Redesigning a minibinder against endonuclease YncB

The target was endonuclease YncB, a thermonuclease family protein from Cytophagales, with this sequence: MKKLNLSLLIFFAAIPVLANDDITGKVTTVIDGNTVEILGDDNEKHKVILTGIDCPELTQAFGENAKRHLEKMMLNKKVVVKFKGKDMWGNRLAIVLIKGETDPRIDLLKEGLAWTSERNPDPELENLRIRAQEKRKGLWKEPTPTPPWTYRREQTMMEAKSS

The starting design, a 68-residue minibinder, served as the first template: SSEEFFERFLEVYPILQQAQKDGVKFTPEDVREFVKKNSGSDDPEENAHMAELLLRLLKEDQYREEEQ

Computed backbone of the complex, before any changes:
Amino acid sequence: MKKLNLSLLIFFAAIPVLANDDITGKVTTVIDGNTVEILGDDNEKHKVILTGIDCPELTQAFGENAKRHLEKMMLNKKVVVKFKGKDMWGNRLAIVLIKGETDPRIDLLKEGLAWTSERNPDPELENLRIRAQEKRKGLWKEPTPTPPWTYRREQTMMEAKSS
Amino acid sequence: SSEEFFERFLEVYPILQQAQKDGVKFTPEDVREFVKKNSGSDDPEENAHMAELLLRLLKEDQYREEEQ
């Protein structure tokens, strides 16, 4: 049994069944491989970013693949959303569990459709990424794939140059 | 012109990047005011656009320095 999946799920399931700020709802839109919109059971829309991974941008190689993969897993599915904070621009970061159990970040990483954090990745997620790289899954078929954070920087510089 | 914009962008960005490395915390408004005073342009649309691009880069720079 892989420690990565069990440790993540057991930790969240073993302490409180549901933290006070968790919500439940249904995924109504997949915006990209990192970002979904959820209609909560409270009838509020919640746009959340899947924490701990970074998927290629939609204009980047494998970006549409990541979006489609996430759609297959999550679109119209019931989920539990465990909020983990906000980034400095106010975007909400979360772990989102399909049917309260399945973490879509795992399959995105296994299929070579996501990166982990560059500097301090979650070790369990990083092990999945490394194995996908060893198996030449998805984006790891490229010998020197461009990370999404590098791609975004390059796109911003190109926009500045053409402005 | 786009060449003038990019030259000004390249003059401003390293200053803000270094300040951020030195521990200065920026709000978006701080960046807008810095651009207004230091970009060499009085055009408010051009300055707003420059500030937006600078904020994108500063966010990426900070993300790389910090843990998620």
């Amino acid at each position: 049994m892989k420690k990565l999946n069990l440790s993540l799920l057991i930790f969240f399931a073993a302490i409180p069944v549901l933290a006070n700020d968790d919500i439940t709802g249904k995924v109504t839109t997949v915006i990209d491989g990192n970002t979904v919109e959820i209609l909560g059971d409270d009838n509020e829309k919640h746009k959340v970013i899947l924490t701990g991974i970074d998927c290629p941008e939609l204009t980047q190689a494998f970006g549409e693949n990541a979006k489609r993969h996430l759609e297959k897993m999550m679109l119209n599915k019931k989920v539990v959303v465990k909020f983990k904070g906000k980034d400095m621009w106010g975007n909400r970061l979360a772990i989102v569990l399909i049917k309260g159990e399945t973490d879509p970040r795992i399959d995105l990483l296994k299929e070579g459709l996501a990166w982990t954090s560059e500097r301090n990745p979650d070790p369990e997620l990083e092990n999945l990424r490394i194995r996908a790289q060893e198996k030449r899954k998805g984006l790891w078929k490229e010998p020197t794939p461009t990370p999404p954070w590098t791609y975004r920087r390059e796109q911003t510089m190109m926009e500045a140059k053409s402005s | 012109s786009s060449e003038e914009f990019f030259e000004r962008f390249l003059e401003v960005y390293p200053i803000l990047q270094q300040a951020q490395k030195d521990g200065v915390k920026f709000t978006p408004e701080d960046v807008r005011e810095f651009v207004k005073k230091n970009s060499g342009s009085d055009d408010p649309e051009e300055n707003a656009h420059m500030a937006e691009l600078l904020l994108r880069l500063l966010k990426e720079d900070q993300y790389r320095e910090e843990e998620q």

Every structure here was predicted, and every verdict on binding came from assessing those computed interfaces, with nothing measured.

The first trial made the changes K59->V and E60->Q in the binder's third helix. K59 had formed a salt bridge with target D87 and rested on target W89, while E60 had paired with target R152. Introducing these changes was predicted to lower binding sharply. The binder shifted, leaving V59 against target M88 and Q60 against target W89, with neither salt bridge. Losing the negative charge opposite R152 was a plausible cause, although valine also suits helices poorly.

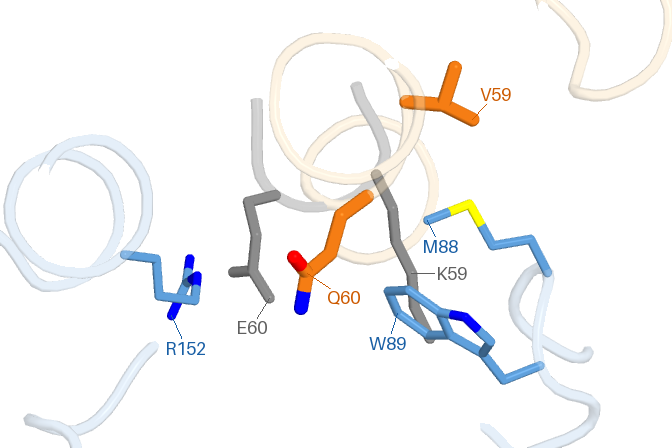
K59->V and E60->Q near target M88, W89 and R152, with the old binder overlaid on the new pose, old side chains gray, new ones orange and target residues blue. These views use one predicted model apiece and draw its polar contacts as dashes; the description keeps to bonds found in a majority of the models.

The second trial made the single change E60->D, shortening the acid that had paired with target R152. With it in place, predicted binding rose, and this design became the template. D60 kept the salt bridge, although binder D61 lost its own with target R153. The contacts did not explain the gain, but they showed that a shorter acid could still reach the arginine.

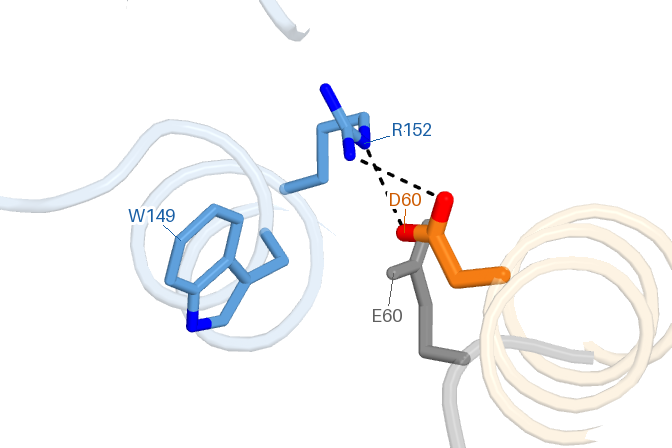
E60->D beside target W149 and R152.

The third trial combined F5->N in the first helix with L53->H in the third. F5 had lain against target A160 and S163, and L53 against target T156, E159 and A160. Calculations indicated that the pair strongly disfavored complex formation. H53 kept the leucine's neighbors, but N5 only grazed S163. Both changes put polar groups where nonpolar ones had covered A160, which probably weakened a hydrophobic patch.

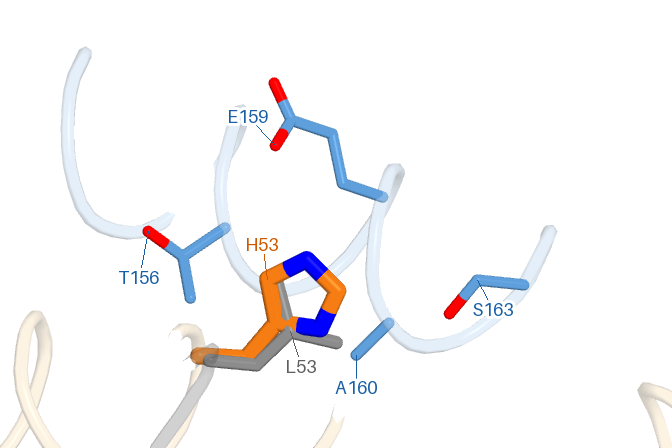
L53->H among target T156, E159, A160 and S163.

The fourth trial paired F6->M in the first helix with L58->D in the third. F6 had covered target M157, A160 and K161, whereas L58 had only brushed target M88. The changes were predicted to lower binding greatly. No reliable bound arrangement emerged, so there were no new contacts to read. Replacing a leucine with a charged residue may have disturbed the binder's own packing, though neither change was tested alone.

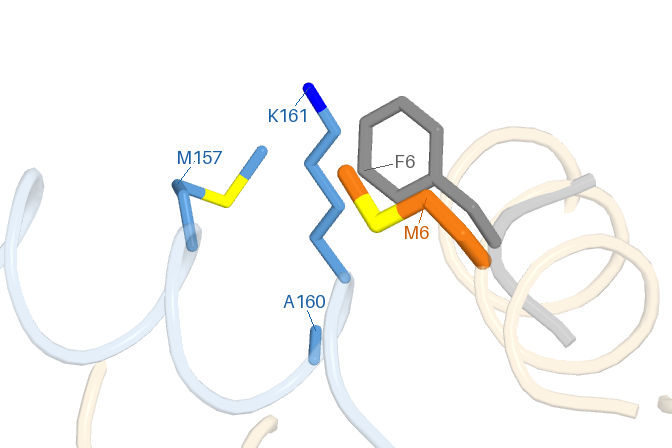
F6->M with target M157, A160 and K161.

The fifth trial tested F6->Y, adding a hydroxyl to the ring that lay on target M157, A160 and K161. With tyrosine in place, modelled binding stayed about level, and the template was kept. Y6 touched the same residues, suggesting that the ring still did the packing and that there was room for the hydroxyl.

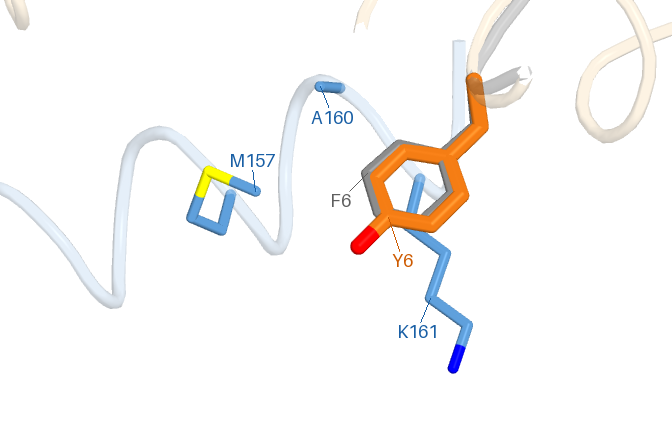
F6->Y against target M157, A160 and K161, with the old binder overlaid on the new pose.

The sixth trial altered both ends of the binder through S2->W and E67->I. S2 had sat against target S162 and S163, and E67 had hydrogen-bonded to target S117. Calculations indicated that these changes strongly disfavored the complex. The binder could not be placed with confidence. Tryptophan may have been too bulky for the serine's spot, and isoleucine's side chain could offer no hydrogen bond.

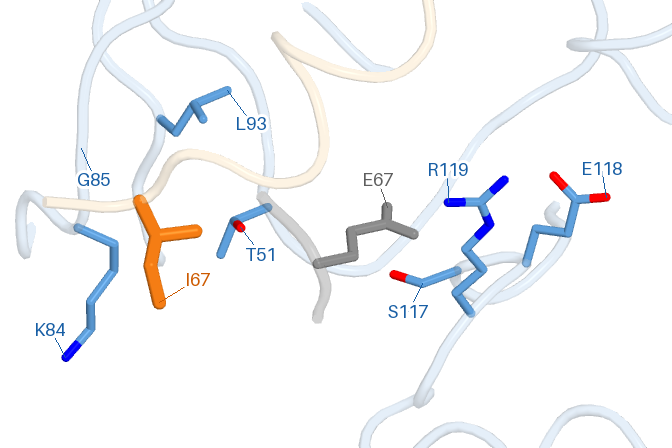
E67->I near target S117, E118 and R119, with the variant overlaid on the earlier pose.

The seventh trial made the neighboring changes F9->Y and L10->F in the first helix. F9 had contacted target M157 and A160, while L10 had scarcely reached M157. Introducing them was predicted to lower binding steeply. F10 now lay on M157, but Y9 retained only A160. The added bulk and hydroxyl may have spoiled the fit of the ring at position 9 against this nonpolar surface.

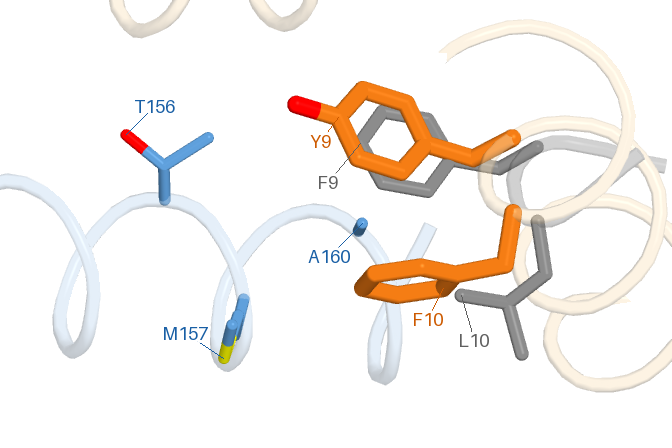
F9->Y and L10->F beside target T156, M157 and A160.

The eighth trial brought together F6->L and Q20->W, both in the first helix. F6 had rested on target M157, A160 and K161, and Q20 had lightly touched target M88. With both in place, computed binding was about the same, and the template stood. In a shifted pose, L6 kept A160 and K161 while W20 settled on M88. Either leucine was an adequate substitute or the tryptophan offset its cost.

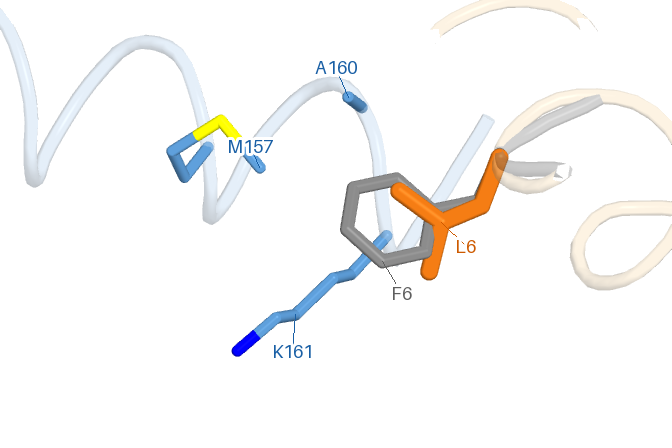
F6->L near target M157, A160 and K161, with the old binder overlaid on the new pose.

The ninth trial introduced L55->M and K59->P in the third helix, where both old residues had leaned on target W89. Calculations indicated that the pair disfavored complex formation. The binder moved, with M55 touching target M88 and W89, P59 meeting target R119, and binder R64 losing its salt bridge to target E118. Proline cannot donate a backbone hydrogen bond, so it may have distorted the helix.

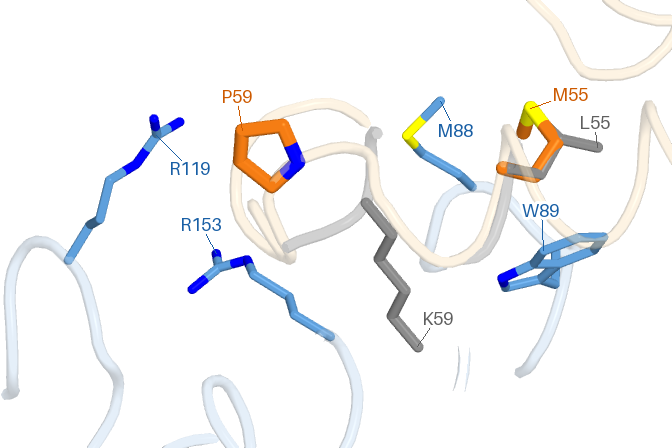
L55->M and K59->P with target M88, W89 and R119, the old binder overlaid on the new pose.

The tenth trial made Y63->R and E67->Q toward the end of the third helix. Y63 had only skimmed target G52, L93 and S117, and E67 had hydrogen-bonded to S117. These changes were predicted to raise binding, and both entered the template. R63 formed a salt bridge with target D54, despite lying near the positive target R152, and Q67 hydrogen-bonded to the backbone of target E118 and R119. Either or both may have helped anchor the helix to these polar loops.

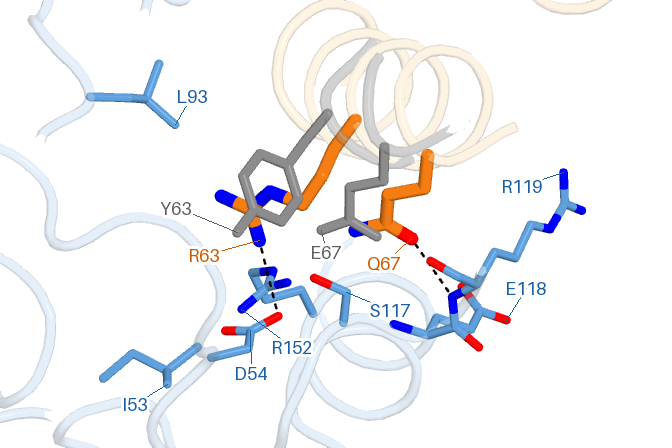
Y63->R and E67->Q among target D54, S117, E118, R119 and R152.

The eleventh trial combined F9->T with P28->I in the second helix. F9 had covered target M157 and A160, and P28 had sat against target M88 and W89. With these changes in place, predicted binding fell sharply. No dependable pose was found. Threonine was probably too small and polar to stand in for the ring, though removing the proline could also have mattered.

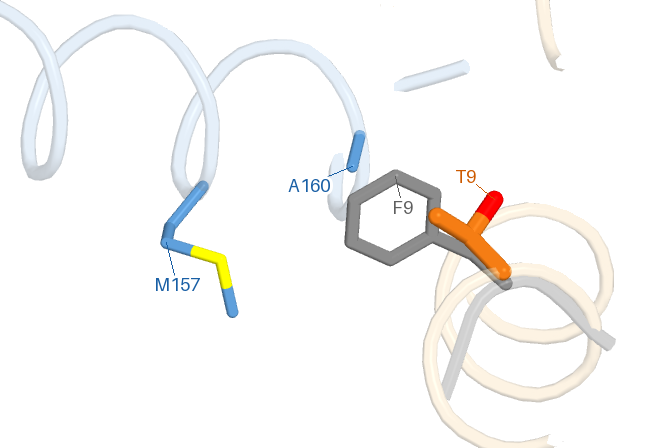
F9->T beside target M157 and A160, with the variant overlaid on the earlier pose.

The twelfth trial paired N38->H in the second helix with L55->I. N38 had made no lasting contact with the target, while L55 had touched target M88 and W89. Calculations indicated that the changes heavily disfavored the complex. H38 likewise found no steady partner, and I55 kept only W89. Isoleucine branches nearer the backbone and may have fitted less well, but an effect of H38 on the fold could not be excluded.

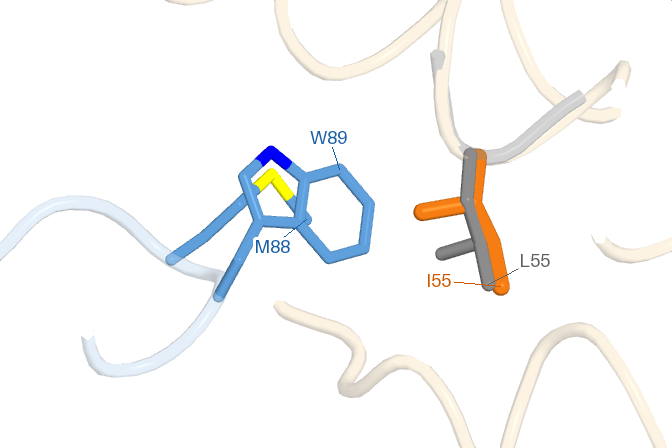
L55->I next to target M88 and W89.

The thirteenth trial made H49->F and L57->I in the third helix. H49 had touched target E159 and hydrogen-bonded to target S163, and L57 had lain along target R153 and T156. Introducing the pair was predicted to lower binding greatly. The binder's placement became uncertain, leaving the cause open. A nonpolar ring among polar neighbors and a poorly fitting isoleucine were both candidates.

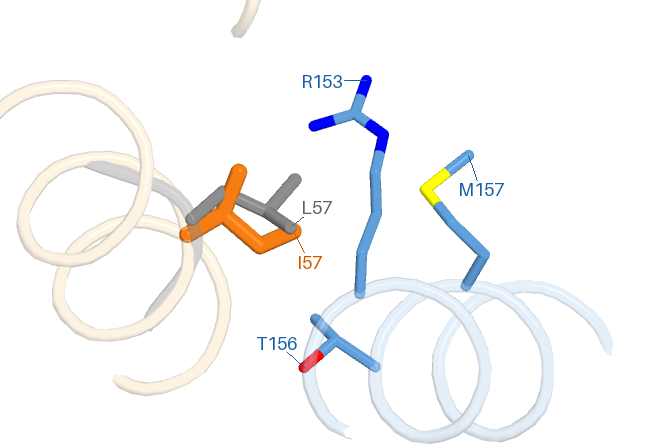
L57->I near target R153, T156 and M157, with the variant overlaid on the earlier pose.

The fourteenth trial joined F26->L, in a binder loop, with K59->A. F26 had rested on target M88, and K59 had paired with target D87 while touching target W89. With both in place, modelled binding rose, and this design became the template. A59 kept the W89 contact without the salt bridge, and L26 hardly reached M88. The contacts did not account for the gain, though alanine's preference for helices may have contributed.

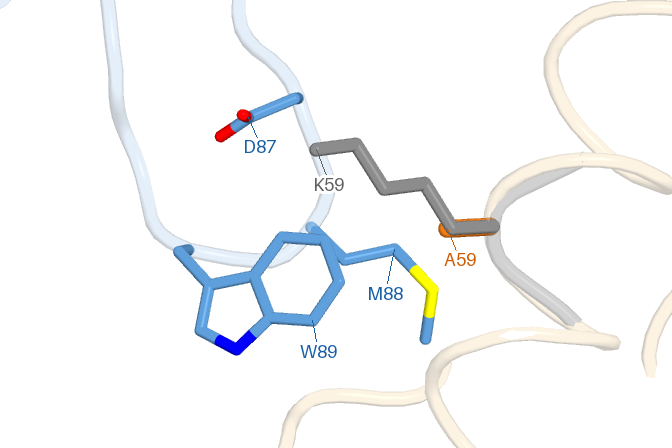
K59->A beside target D87, M88 and W89.

The fifteenth trial tested Q20->L with H49->G. Q20 had grazed target M88, and H49 had hydrogen-bonded to target S163. Calculations indicated that the pair was roughly neutral toward complex formation, so the template was retained. Neither new residue held a steady contact with the target. The hydrogen bond therefore seemed dispensable, and its loss was unlikely to explain the thirteenth trial.

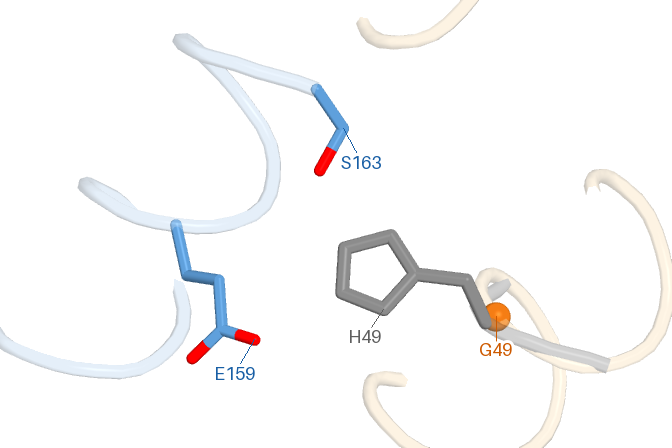
H49->G near target E159 and S163.

The sixteenth trial made S2->A and L55->F. In the template, S2 had touched target S162 and S163, and L55 had touched target M88. The changes were predicted to lower binding steeply. A2 kept only S162, and although F55 reached both target M88 and W89, binder P28 lost both and binder L58 lost M88. The larger ring may have crowded its neighbors off this target loop.

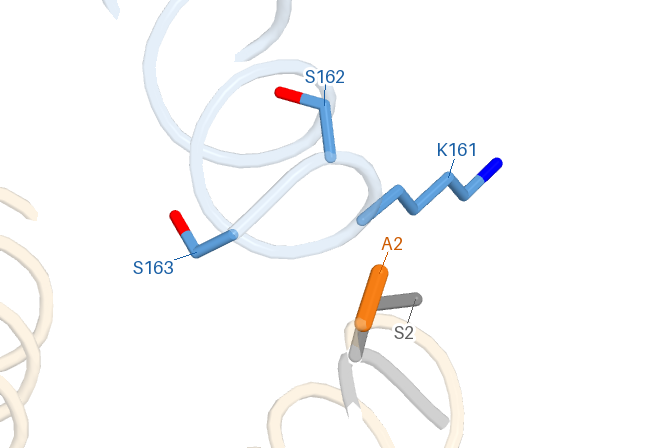
S2->A with target K161, S162 and S163.

The seventeenth trial introduced D60->F and R64->F in the third helix. D60 had paired with target R152, and R64 with target E118 while lying against target R119. With the two rings in place, computed binding fell sharply. The pose shifted, F60 lay on R152, and F64 met target D54 and W149. Both salt bridges vanished, as did the one from binder R63 to D54, suggesting that nonpolar packing could not replace charge pairing here.

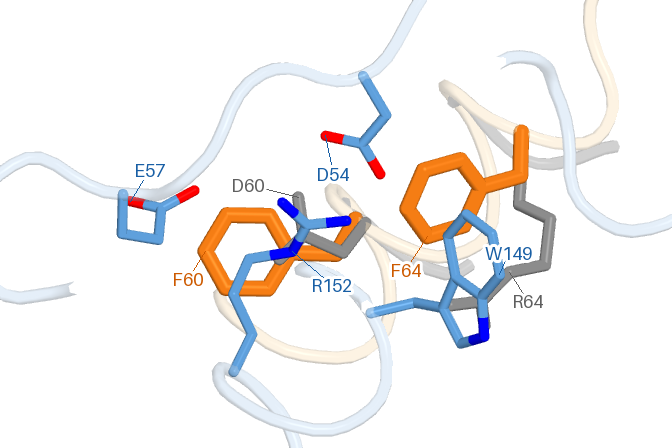
D60->F and R64->F near target D54, W149 and R152, with the old binder overlaid on the new pose.

The eighteenth trial combined D60->E with E65->K in the same helix. D60 had formed a salt bridge with target R152, and E65 had only brushed target R119. Calculations indicated little effect on complex formation, and the template stayed. E60 kept the bridge and also touched target R153, while K65 had no steady partner. Either acid apparently served at position 60, though K65 may have masked a difference between them.

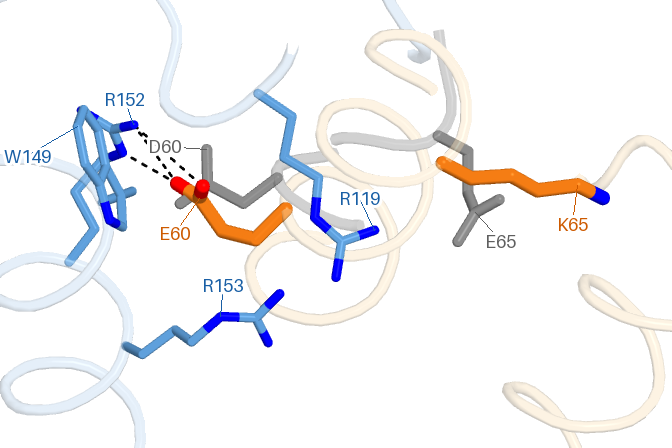
D60->E and E65->K among target R119, W149, R152 and R153.

The best design was thus the template from the fourteenth trial, carrying F26->L, K59->A, E60->D, Y63->R and E67->Q. It had a confidently modelled interface and was predicted to bind far better than the starting design.

Its sequence was: SSEEFFERFLEVYPILQQAQKDGVKLTPEDVREFVKKNSGSDDPEENAHMAELLLRLLADDQRREEQQ

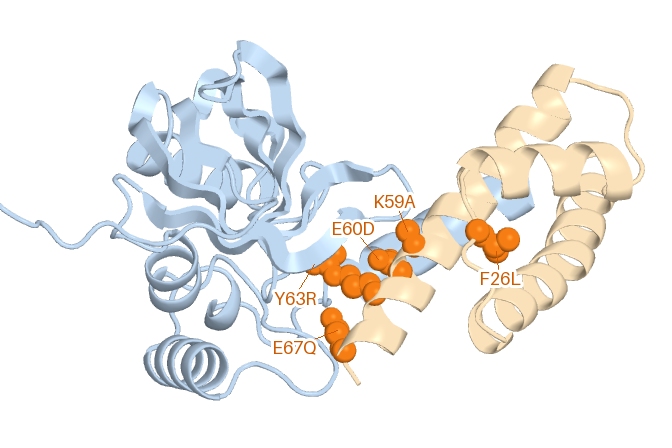
The whole final complex, with the target pale blue, the binder pale orange and side chains that differ from the start as orange spheres.

Overall, the predictions favored a nonpolar binder face, made of F5, F6, F9, L53 and L57, against the target helix around T156, M157 and A160. Position 6 accepted tyrosine, and leucine when paired with Q20->W. At target M88 and W89, they favored compact packing by binder P28, L55, L58 and A59, with no need for a salt bridge to target D87. Farther along the third helix they favored polar side chains: an acid at 60, preferably aspartate, for target R152, arginines at 63 and 64 for target D54 and E118, and glutamine at 67 for the backbone of target E118 and R119.

The predictions argued against polar replacements at binder positions 5, 9 and 53, other shapes for the leucines at 55 and 57, an acid at 58, valine or proline at 59, and removal of the charge at 60. Each of these warnings came from paired changes, so the blame on any single residue remained an inference.